Researcher: The target is flavodoxin from Vibrio, with this sequence: MTIQNDQILNLVTRKNAWLSSQVDVEFPTKESIAGRELYRASQSNKSYSEEKASDFEAVADELYIVDFHRLTICFAMLCAKHWESESDQALMIEFLTQIILEPDFPIIIAFKNGEPVGCALSTLHNNEILISDIYLEDFTSEKYINLVQQLINFISNNFDAEKYYVEHHNFHTQG

The starting binder is: PEGMTPEEEREFLDAAEEHYEETTAEYFRLYAEAKANGDRELLRETDQERHAFKRAFVAIIRSFL

This is the structural model for those sequences.
Amino acid sequence: MTIQNDQILNLVTRKNAWLSSQVDVEFPTKESIAGRELYRASQSNKSYSEEKASDFEAVADELYIVDFHRLTICFAMLCAKHWESESDQALMIEFLTQIILEPDFPIIIAFKNGEPVGCALSTLHNNEILISDIYLEDFTSEKYINLVQQLINFISNNFDAEKYYVEHHNFHTQG
Amino acid sequence: PEGMTPEEEREFLDAAEEHYEETTAEYFRLYAEAKANGDRELLRETDQERHAFKRAFVAIIRSFL
């Protein structure tokens, strides 16, 4: 990790604690607990960067902060695609649909021609932002870089943020 | 579903969303009442029904996504 490791660690800890808490109810489903364990296991395969706003070529024509339950389901379905098996995807959807929306953890869906093409989770704390759980349909490195910058631009217009950190899925471990 | 225009689909999904919100709020109200009364069996039953309802709603939404 770089000089920013402690700041990134703080934001990642807040995100993971929040997500984990979504199934800390008296009677959670077995599937949501199993989905949480899959999510926790995936955290060892992440990498992090500090990003600054820069120019980008738009990947999506609309970014939307989730405020309806059906868009939370859309986020869950997009994120679940990071897992290969249908059974793991089902557990991840069960886990992520437990989310109760909170202002400090905005979820963003990216649309192109009315179709969801990407998503991200944001964690806001002390004017610092972690962008995580990024999924992009029809992935290319160029599109991904542009989506990250498009997300930063969108977030900068909606929230007070001085620093942007990004959690990346480690594609190297996928082969 | 067969024969549904894009406008009919949107109206159905908006109505389903509203119904989900109302029903979920009712489940949370019943849950709070059961918790205040110390009725652990009702707590468990209410939460199990809410989970089943949510799974049905998720299945409906997935069929349109």

Modeller: All structures and binding outcomes here are computed estimates, untested by experiment.

Researcher: Is the E17L+R55I variant a stronger binder than the starting design?

Modeller: No, it's predicted to be far weaker. On binder helix 1, Glu17 hydrogen-bonds to the backbone of target His69 and Arg70. On helix 2, Arg55 forms salt bridges with target Glu31 and Glu94. Hydrophobic side chains can do neither job, which may explain why the variant has no reliable modelled placement. The start remains the running best.

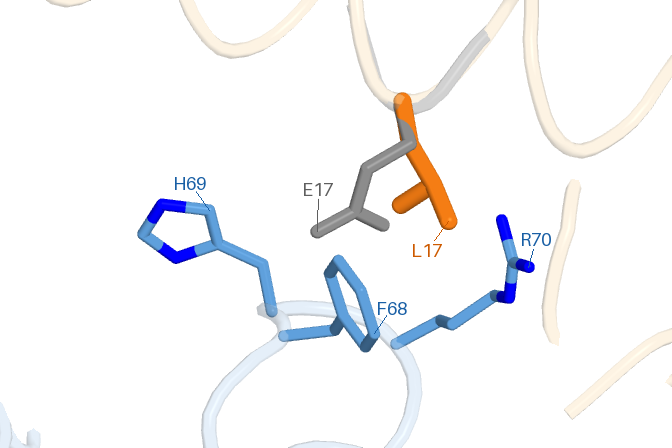
E17L, overlaid on the earlier design's pose, with the old side chain gray, the new one orange and target Phe68, His69 and Arg70 blue. Only one of the repeated predictions is pictured each time, with dashes for its possible hydrogen bonds; a bond that most other predictions lack is treated as absent in the text.

Researcher: What's the verdict on Y31E+I61V?

Modeller: Favourable: predicted binding improves, making this the running best. Binder position 31, on helix 1, gives up its hydrogen bond to target Glu26, which binder Leu43 now touches. On helix 2, the smaller Val61 keeps isoleucine's contacts with target Arg70 and Ile73. These contacts don't clearly explain the gain, and neither replacement can be credited alone.

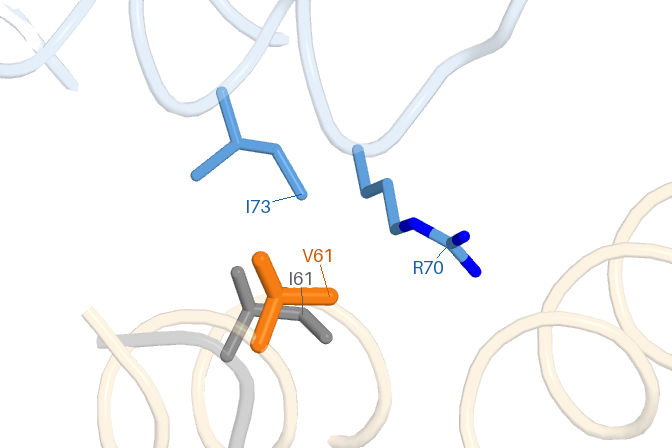
I61V beside target Arg70 and Ile73.

Researcher: Would L43Q+R55Q disrupt binding to the target?

Modeller: Yes, modelled binding is severely disrupted. Binder Leu43, on helix 2, rests against target Glu26 and Phe27, while binder Arg55 pairs with target Glu31 and Glu94. Glutamine makes the first site polar and the second neutral, and no convincing bound arrangement emerges. Either change could be responsible.

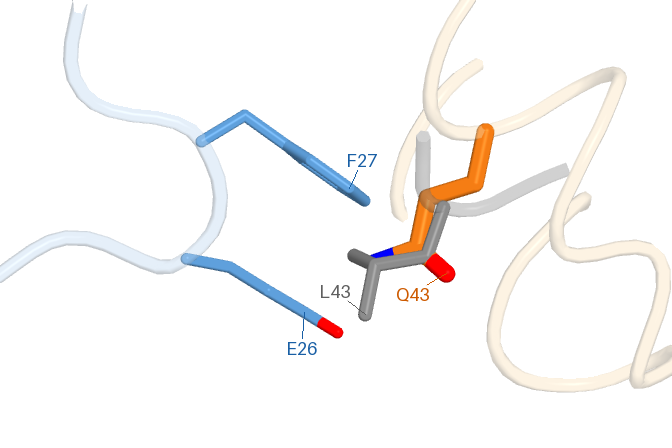
L43Q near target Glu26 and Phe27.

Researcher: How does R62L alter the way the binder recognises the target?

Modeller: Predicted recognition improves, so Leu62 joins the running best. Arg62, near the end of binder helix 2, lies against target Met77. Leucine keeps that contact and adds target Ile73. A compact, uncharged side chain probably suits this hydrophobic patch better than a long, charged one.

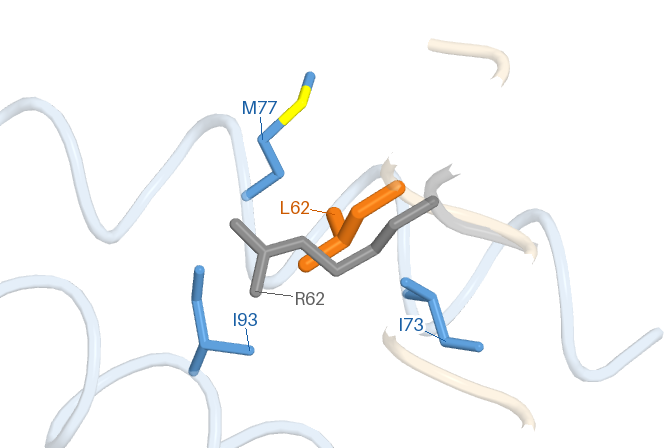
R62L with target Ile73, Met77 and Ile93.

Researcher: Give me a call on L43F+K54R: keep, cut, or indifferent?

Modeller: Cut; computed binding worsens sharply. Binder Phe43 touches target Glu26 as well as Phe27, leucine's partner in the running best. On helix 2, Lys54 hydrogen-bonds to target Gln98 and the Thr97 backbone, whereas arginine bonds to Thr97 and forms a salt bridge with target Glu94. Target His69 gains contact with binder Phe57 and loses it with binder Glu21. Nothing here clearly accounts for so large a drop.

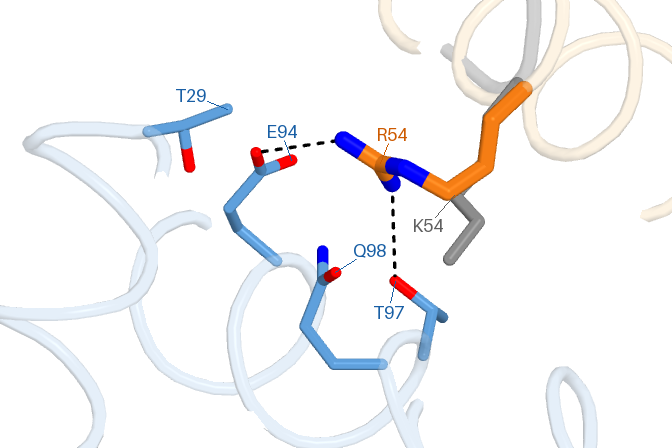
K54R among target Thr29, Glu94, Thr97 and Gln98.

Researcher: Give a verdict on L43F+V61I: tighter, looser, or same binding?

Modeller: Much looser, by prediction. Binder Leu43 normally meets target Phe27, and binder Val61 meets target Arg70 and Ile73, but this variant can't be placed with confidence. Ile61 is compatible with the starting complex, and both trials containing Phe43 fare badly, so suspicion falls on the bulky ring, though it isn't tested alone.

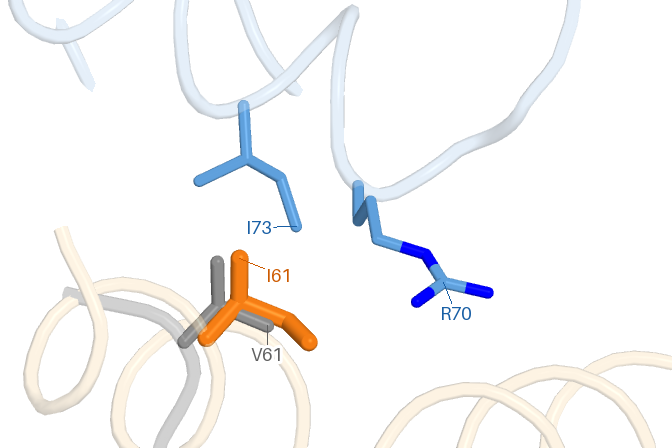
V61I beside target Arg70 and Ile73.

Researcher: Is the L13V+K54A variant a stronger binder?

Modeller: No, it's expected to be much weaker. Leu13, on binder helix 1, leans on target Arg70, and valine is shorter and less suited to a helix. Alanine can't reproduce binder Lys54's hydrogen bonds to target Thr97 and Gln98. Both losses are plausible causes, but there is no dependable model of the complex to inspect.

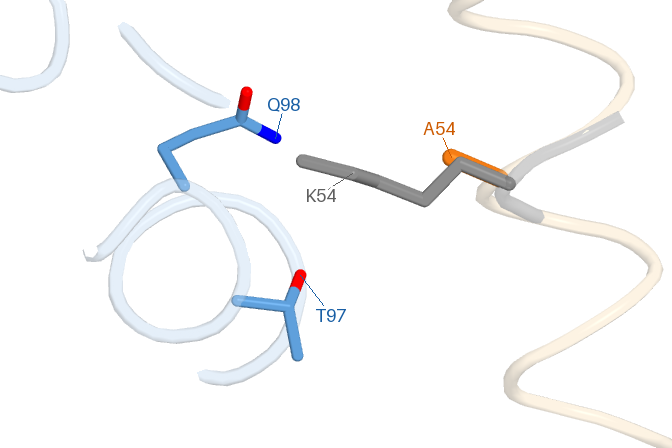
K54A, overlaid on the earlier design's pose, with target Thr97 and Gln98.

Researcher: What's the verdict on F57V?

Modeller: Unfavourable, with far weaker predicted binding. Phe57, on binder helix 2, sits against target Ile73, which valine hardly reaches. A salt bridge between binder Glu17 and target Arg70 also disappears. This single replacement suggests that the ring fills space a small hydrophobic side chain leaves empty.

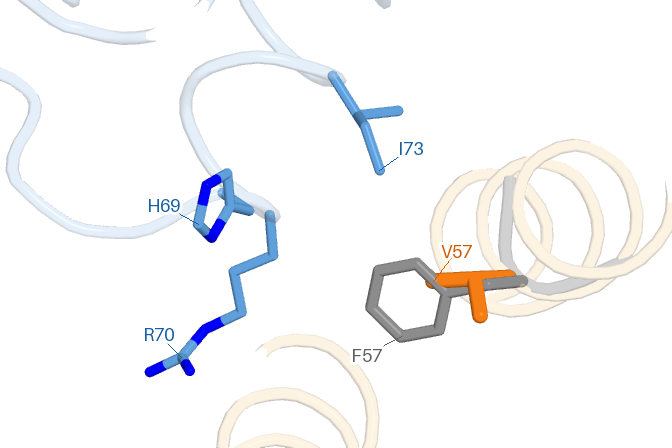
F57V with target His69, Arg70 and Ile73.

Researcher: Would D47T+K54R disrupt binding to the target?

Modeller: No, it enhances modelled binding and becomes the running best. On binder helix 2, Thr47 keeps aspartate's contact with target Phe27 without putting a charge beside the ring. Binder Arg54 trades lysine's hydrogen bonds for a salt bridge with target Glu94 and packing against Gln98. Binder Phe57 takes over from Glu21 against target His69, and binder Glu17 loses its salt bridge to target Arg70. Either replacement could supply the gain, but Arg54's presence here further implicates Phe43 in their earlier pairing.

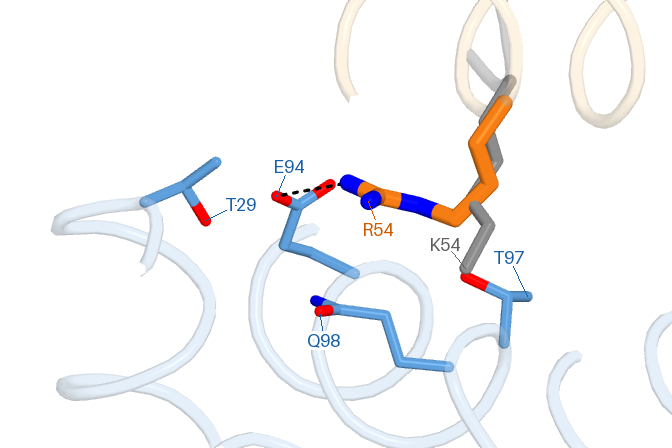
K54R with target Thr29, Glu94, Thr97 and Gln98.

Researcher: How does V61Y alter recognition of the target?

Modeller: Recognition worsens in the prediction, so valine stays. Binder Tyr61 retains the contacts with target Arg70 and Ile73 and adds Cys74, while binder Tyr20 gains a hydrogen bond to target His69. However, binder Leu65 loses its own contact with Cys74. The large ring may be crowding out a useful neighbour.

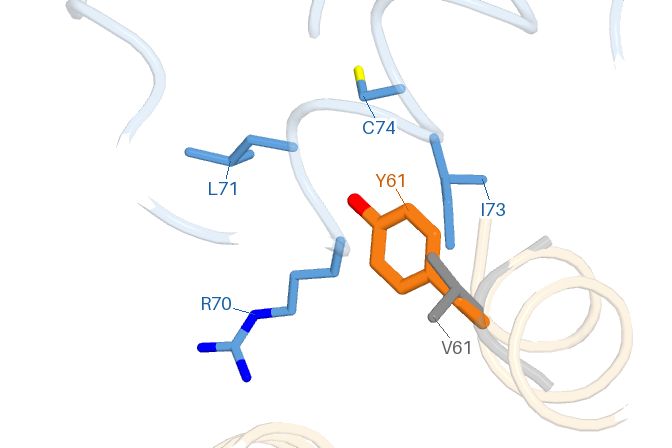
V61Y among target Arg70, Leu71, Ile73 and Cys74.

Researcher: Your call on D14Y+F57D: keep, cut, or indifferent?

Modeller: Cut; predicted binding worsens. On binder helix 1, Tyr14 exchanges aspartate's salt bridge with target Arg70 for contact with Phe68. Binder Asp57 pairs with Arg70 instead and hydrogen-bonds to target His69, but the ring's packing against His69 and Ile73 is gone. Binder Glu17 also loses its bond to the Arg70 backbone, while binder Phe28 reaches target Ile100. The new interactions apparently don't make up for the old ones.

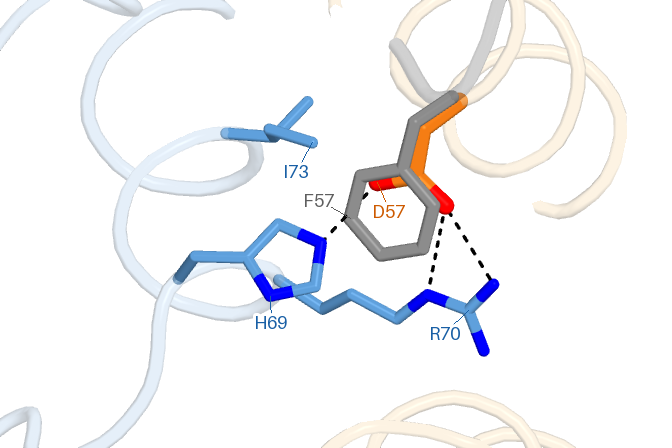
F57D with target His69, Arg70 and Ile73.

Researcher: And R44M+R55S: tighter, looser, or same binding?

Modeller: Looser, as modelled. On binder helix 2, Met44 lies against target Phe27 as arginine does. Binder Ser55, however, loses arginine's contact with target Thr29 and its salt bridges to Glu31 and Glu94. That is the likelier cause, despite a new salt bridge between binder Lys35 and target Glu26.

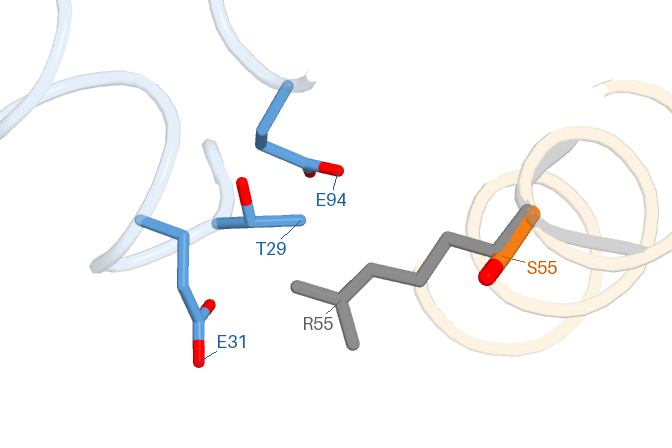
R55S with target Thr29, Glu31 and Glu94.

Researcher: Is the E21R variant a stronger binder?

Modeller: No, it's predicted to bind about as well, and the running best keeps Glu21. This residue on binder helix 1 only grazes target His69, and arginine finds no lasting partner. Reversing the charge probably matters little because the position is peripheral.

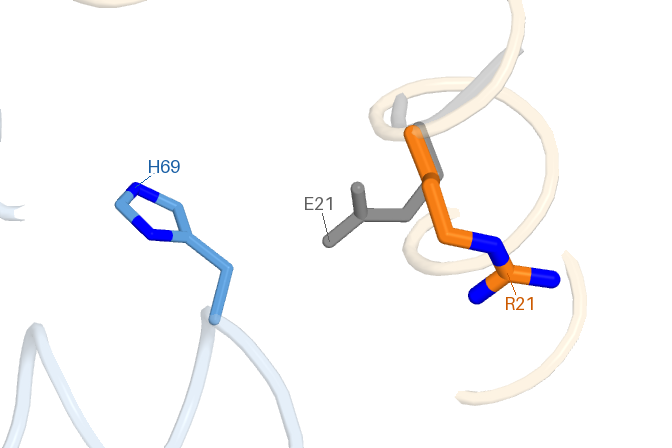
E21R near target His69.

Researcher: What's the verdict on T47G?

Modeller: Neutral. Computed binding is essentially unchanged, and threonine stays. Glycine drops binder Thr47's contact with target Phe27, while binder Phe28 picks up target Ile100. Threonine's packing therefore looks dispensable, or is offset by the new contact. If D47T helps at all, removing the charge may be what counts.

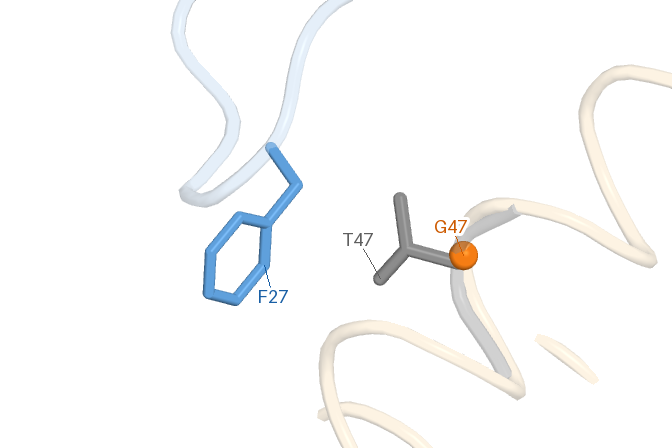
T47G near target Phe27.

Researcher: Would D14H+L65G disrupt binding to the target?

Modeller: Yes, predicted binding is badly disrupted. Binder His14 loses aspartate's salt bridge with target Arg70. Leu65, in the binder's terminal loop, covers target Cys74 and Met77, whereas glycine only brushes Met77. Binder Leu13, Arg54 and Leu62 also lose interactions with target Arg70, Gln98 and Ile73, respectively. Although binder Glu21 and Phe28 gain contacts, the pair seems to loosen the interface widely.

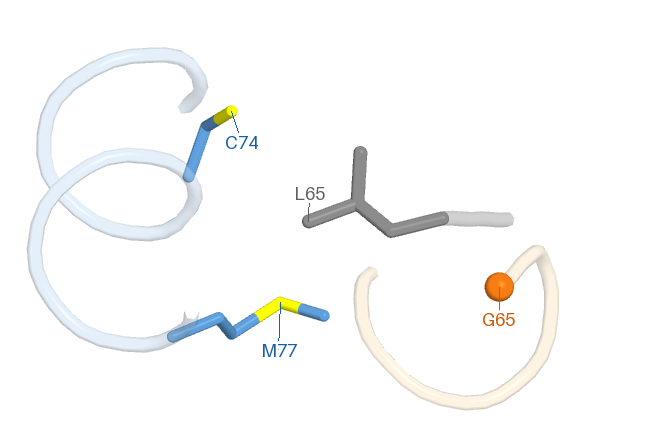
L65G beside target Cys74 and Met77.

Researcher: How does K35N+R55V alter the way the binder recognises the target?

Modeller: Modelled recognition worsens greatly. Lys35, on binder helix 1, scarcely meets target Glu26, so asparagine's lack of a partner probably costs little. Binder Val55 keeps only a glancing contact with target Glu94, losing arginine's salt bridges and its packing against target Thr29. Binder Glu17 regains its salt bridge with target Arg70, evidently without compensating.

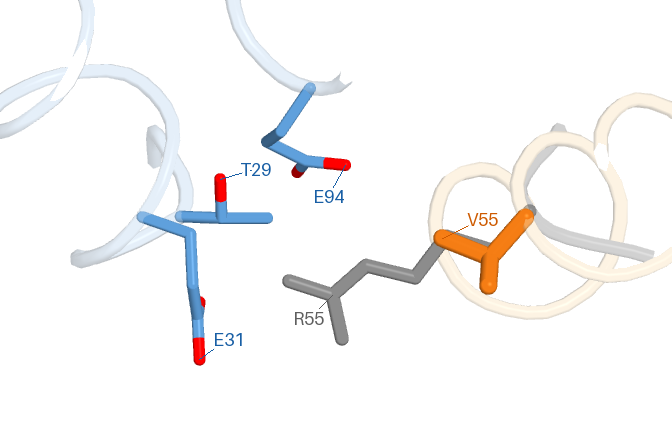
R55V with target Thr29, Glu31 and Glu94.

Researcher: Give me a call on E17Y+V58Y: keep, cut, or indifferent?

Modeller: Cut; expected binding is far worse. Binder Glu17 nestles against target Phe68, His69 and Arg70, bonding to the backbone there, while Val58 on helix 2 fits against target Ile73 and Thr97. With both tyrosines, no trustworthy placement emerges. Lost hydrogen bonds and excess bulk are both possible reasons.

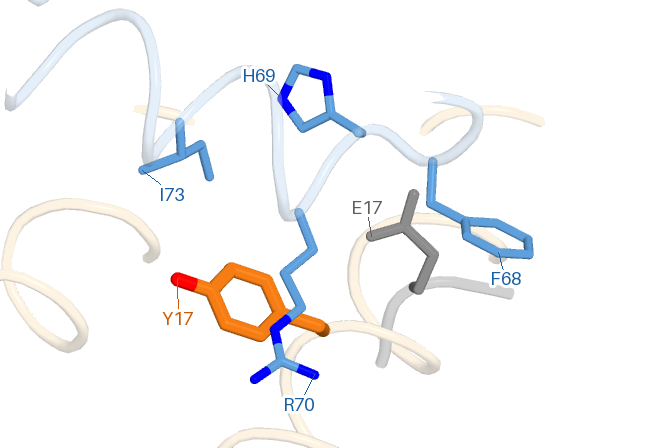
E17Y among target Phe68, His69, Arg70 and Ile73.

Researcher: Give a verdict on L13D+E17Q: tighter, looser, or same binding?

Modeller: Looser, in the prediction. Binder Asp13 gains contact with target Phe68 and a salt bridge with Arg70, but leucine's backbone hydrogen bond to Arg70 goes, as does binder Asp14's salt bridge. Binder Gln17 still touches Phe68 and bonds to the target His69 backbone, yet releases Arg70. Binder Tyr20 gains a hydrogen bond to His69, and binder Leu65 leaves target Cys74. The new charge pair seems to come at the expense of a better network.

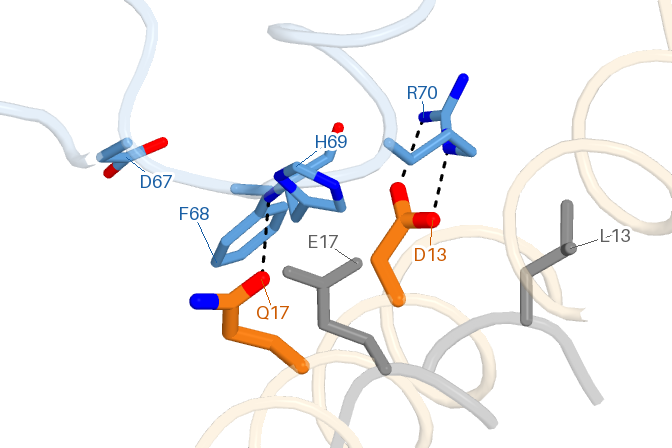
L13D+E17Q with target Asp67, Phe68, His69 and Arg70.

Researcher: Which design is best overall?

Modeller: The one carrying Y31E+D47T+K54R+I61V+R62L, predicted to bind far better than the start, with a confidently modelled interface. Its sequence is: PEGMTPEEEREFLDAAEEHYEETTAEYFRLEAEAKANGDRELLRETTQERHAFRRAFVAIVLSFL

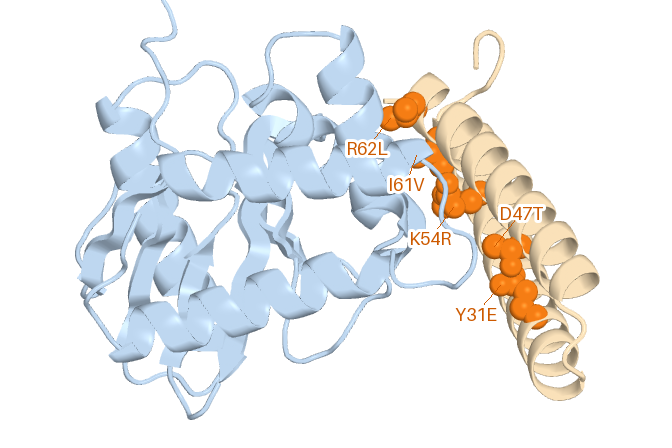
The whole final complex, with the target pale blue, the binder pale orange and the side chains that differ from the start as orange spheres.

Researcher: What does this target want from a binder?

Modeller: The predictions favour a well-fitted hydrophobic face against target Ile73, Cys74 and Met77. In the binder, that means a large ring at 57, compact valines at 58 and 61, and leucines at 62 and 65. Single replacements support the choices at 57, 61 and 62 most directly.

They also favour complementary polar groups around that face. Binder Asp14 and Glu17, helped by Leu13, hold target Arg70 and the nearby backbone. Binder Arg54 and Arg55 pair with target Glu94, and Arg55 also reaches target Glu31. Every trial removing Arg55 fares worse, though each includes another replacement. At target Phe27, the preferred design uses binder Leu43, along with a hydrogen bond from binder His51 to the target backbone that no trial tests.

Binder positions 21 and 47 look tolerant. The predictions argue against a small or charged residue at 57 and tyrosine at 61 and, less directly, against phenylalanine or glutamine at 43, glycine at 65, and removing the charges at 14, 17, 54 or 55.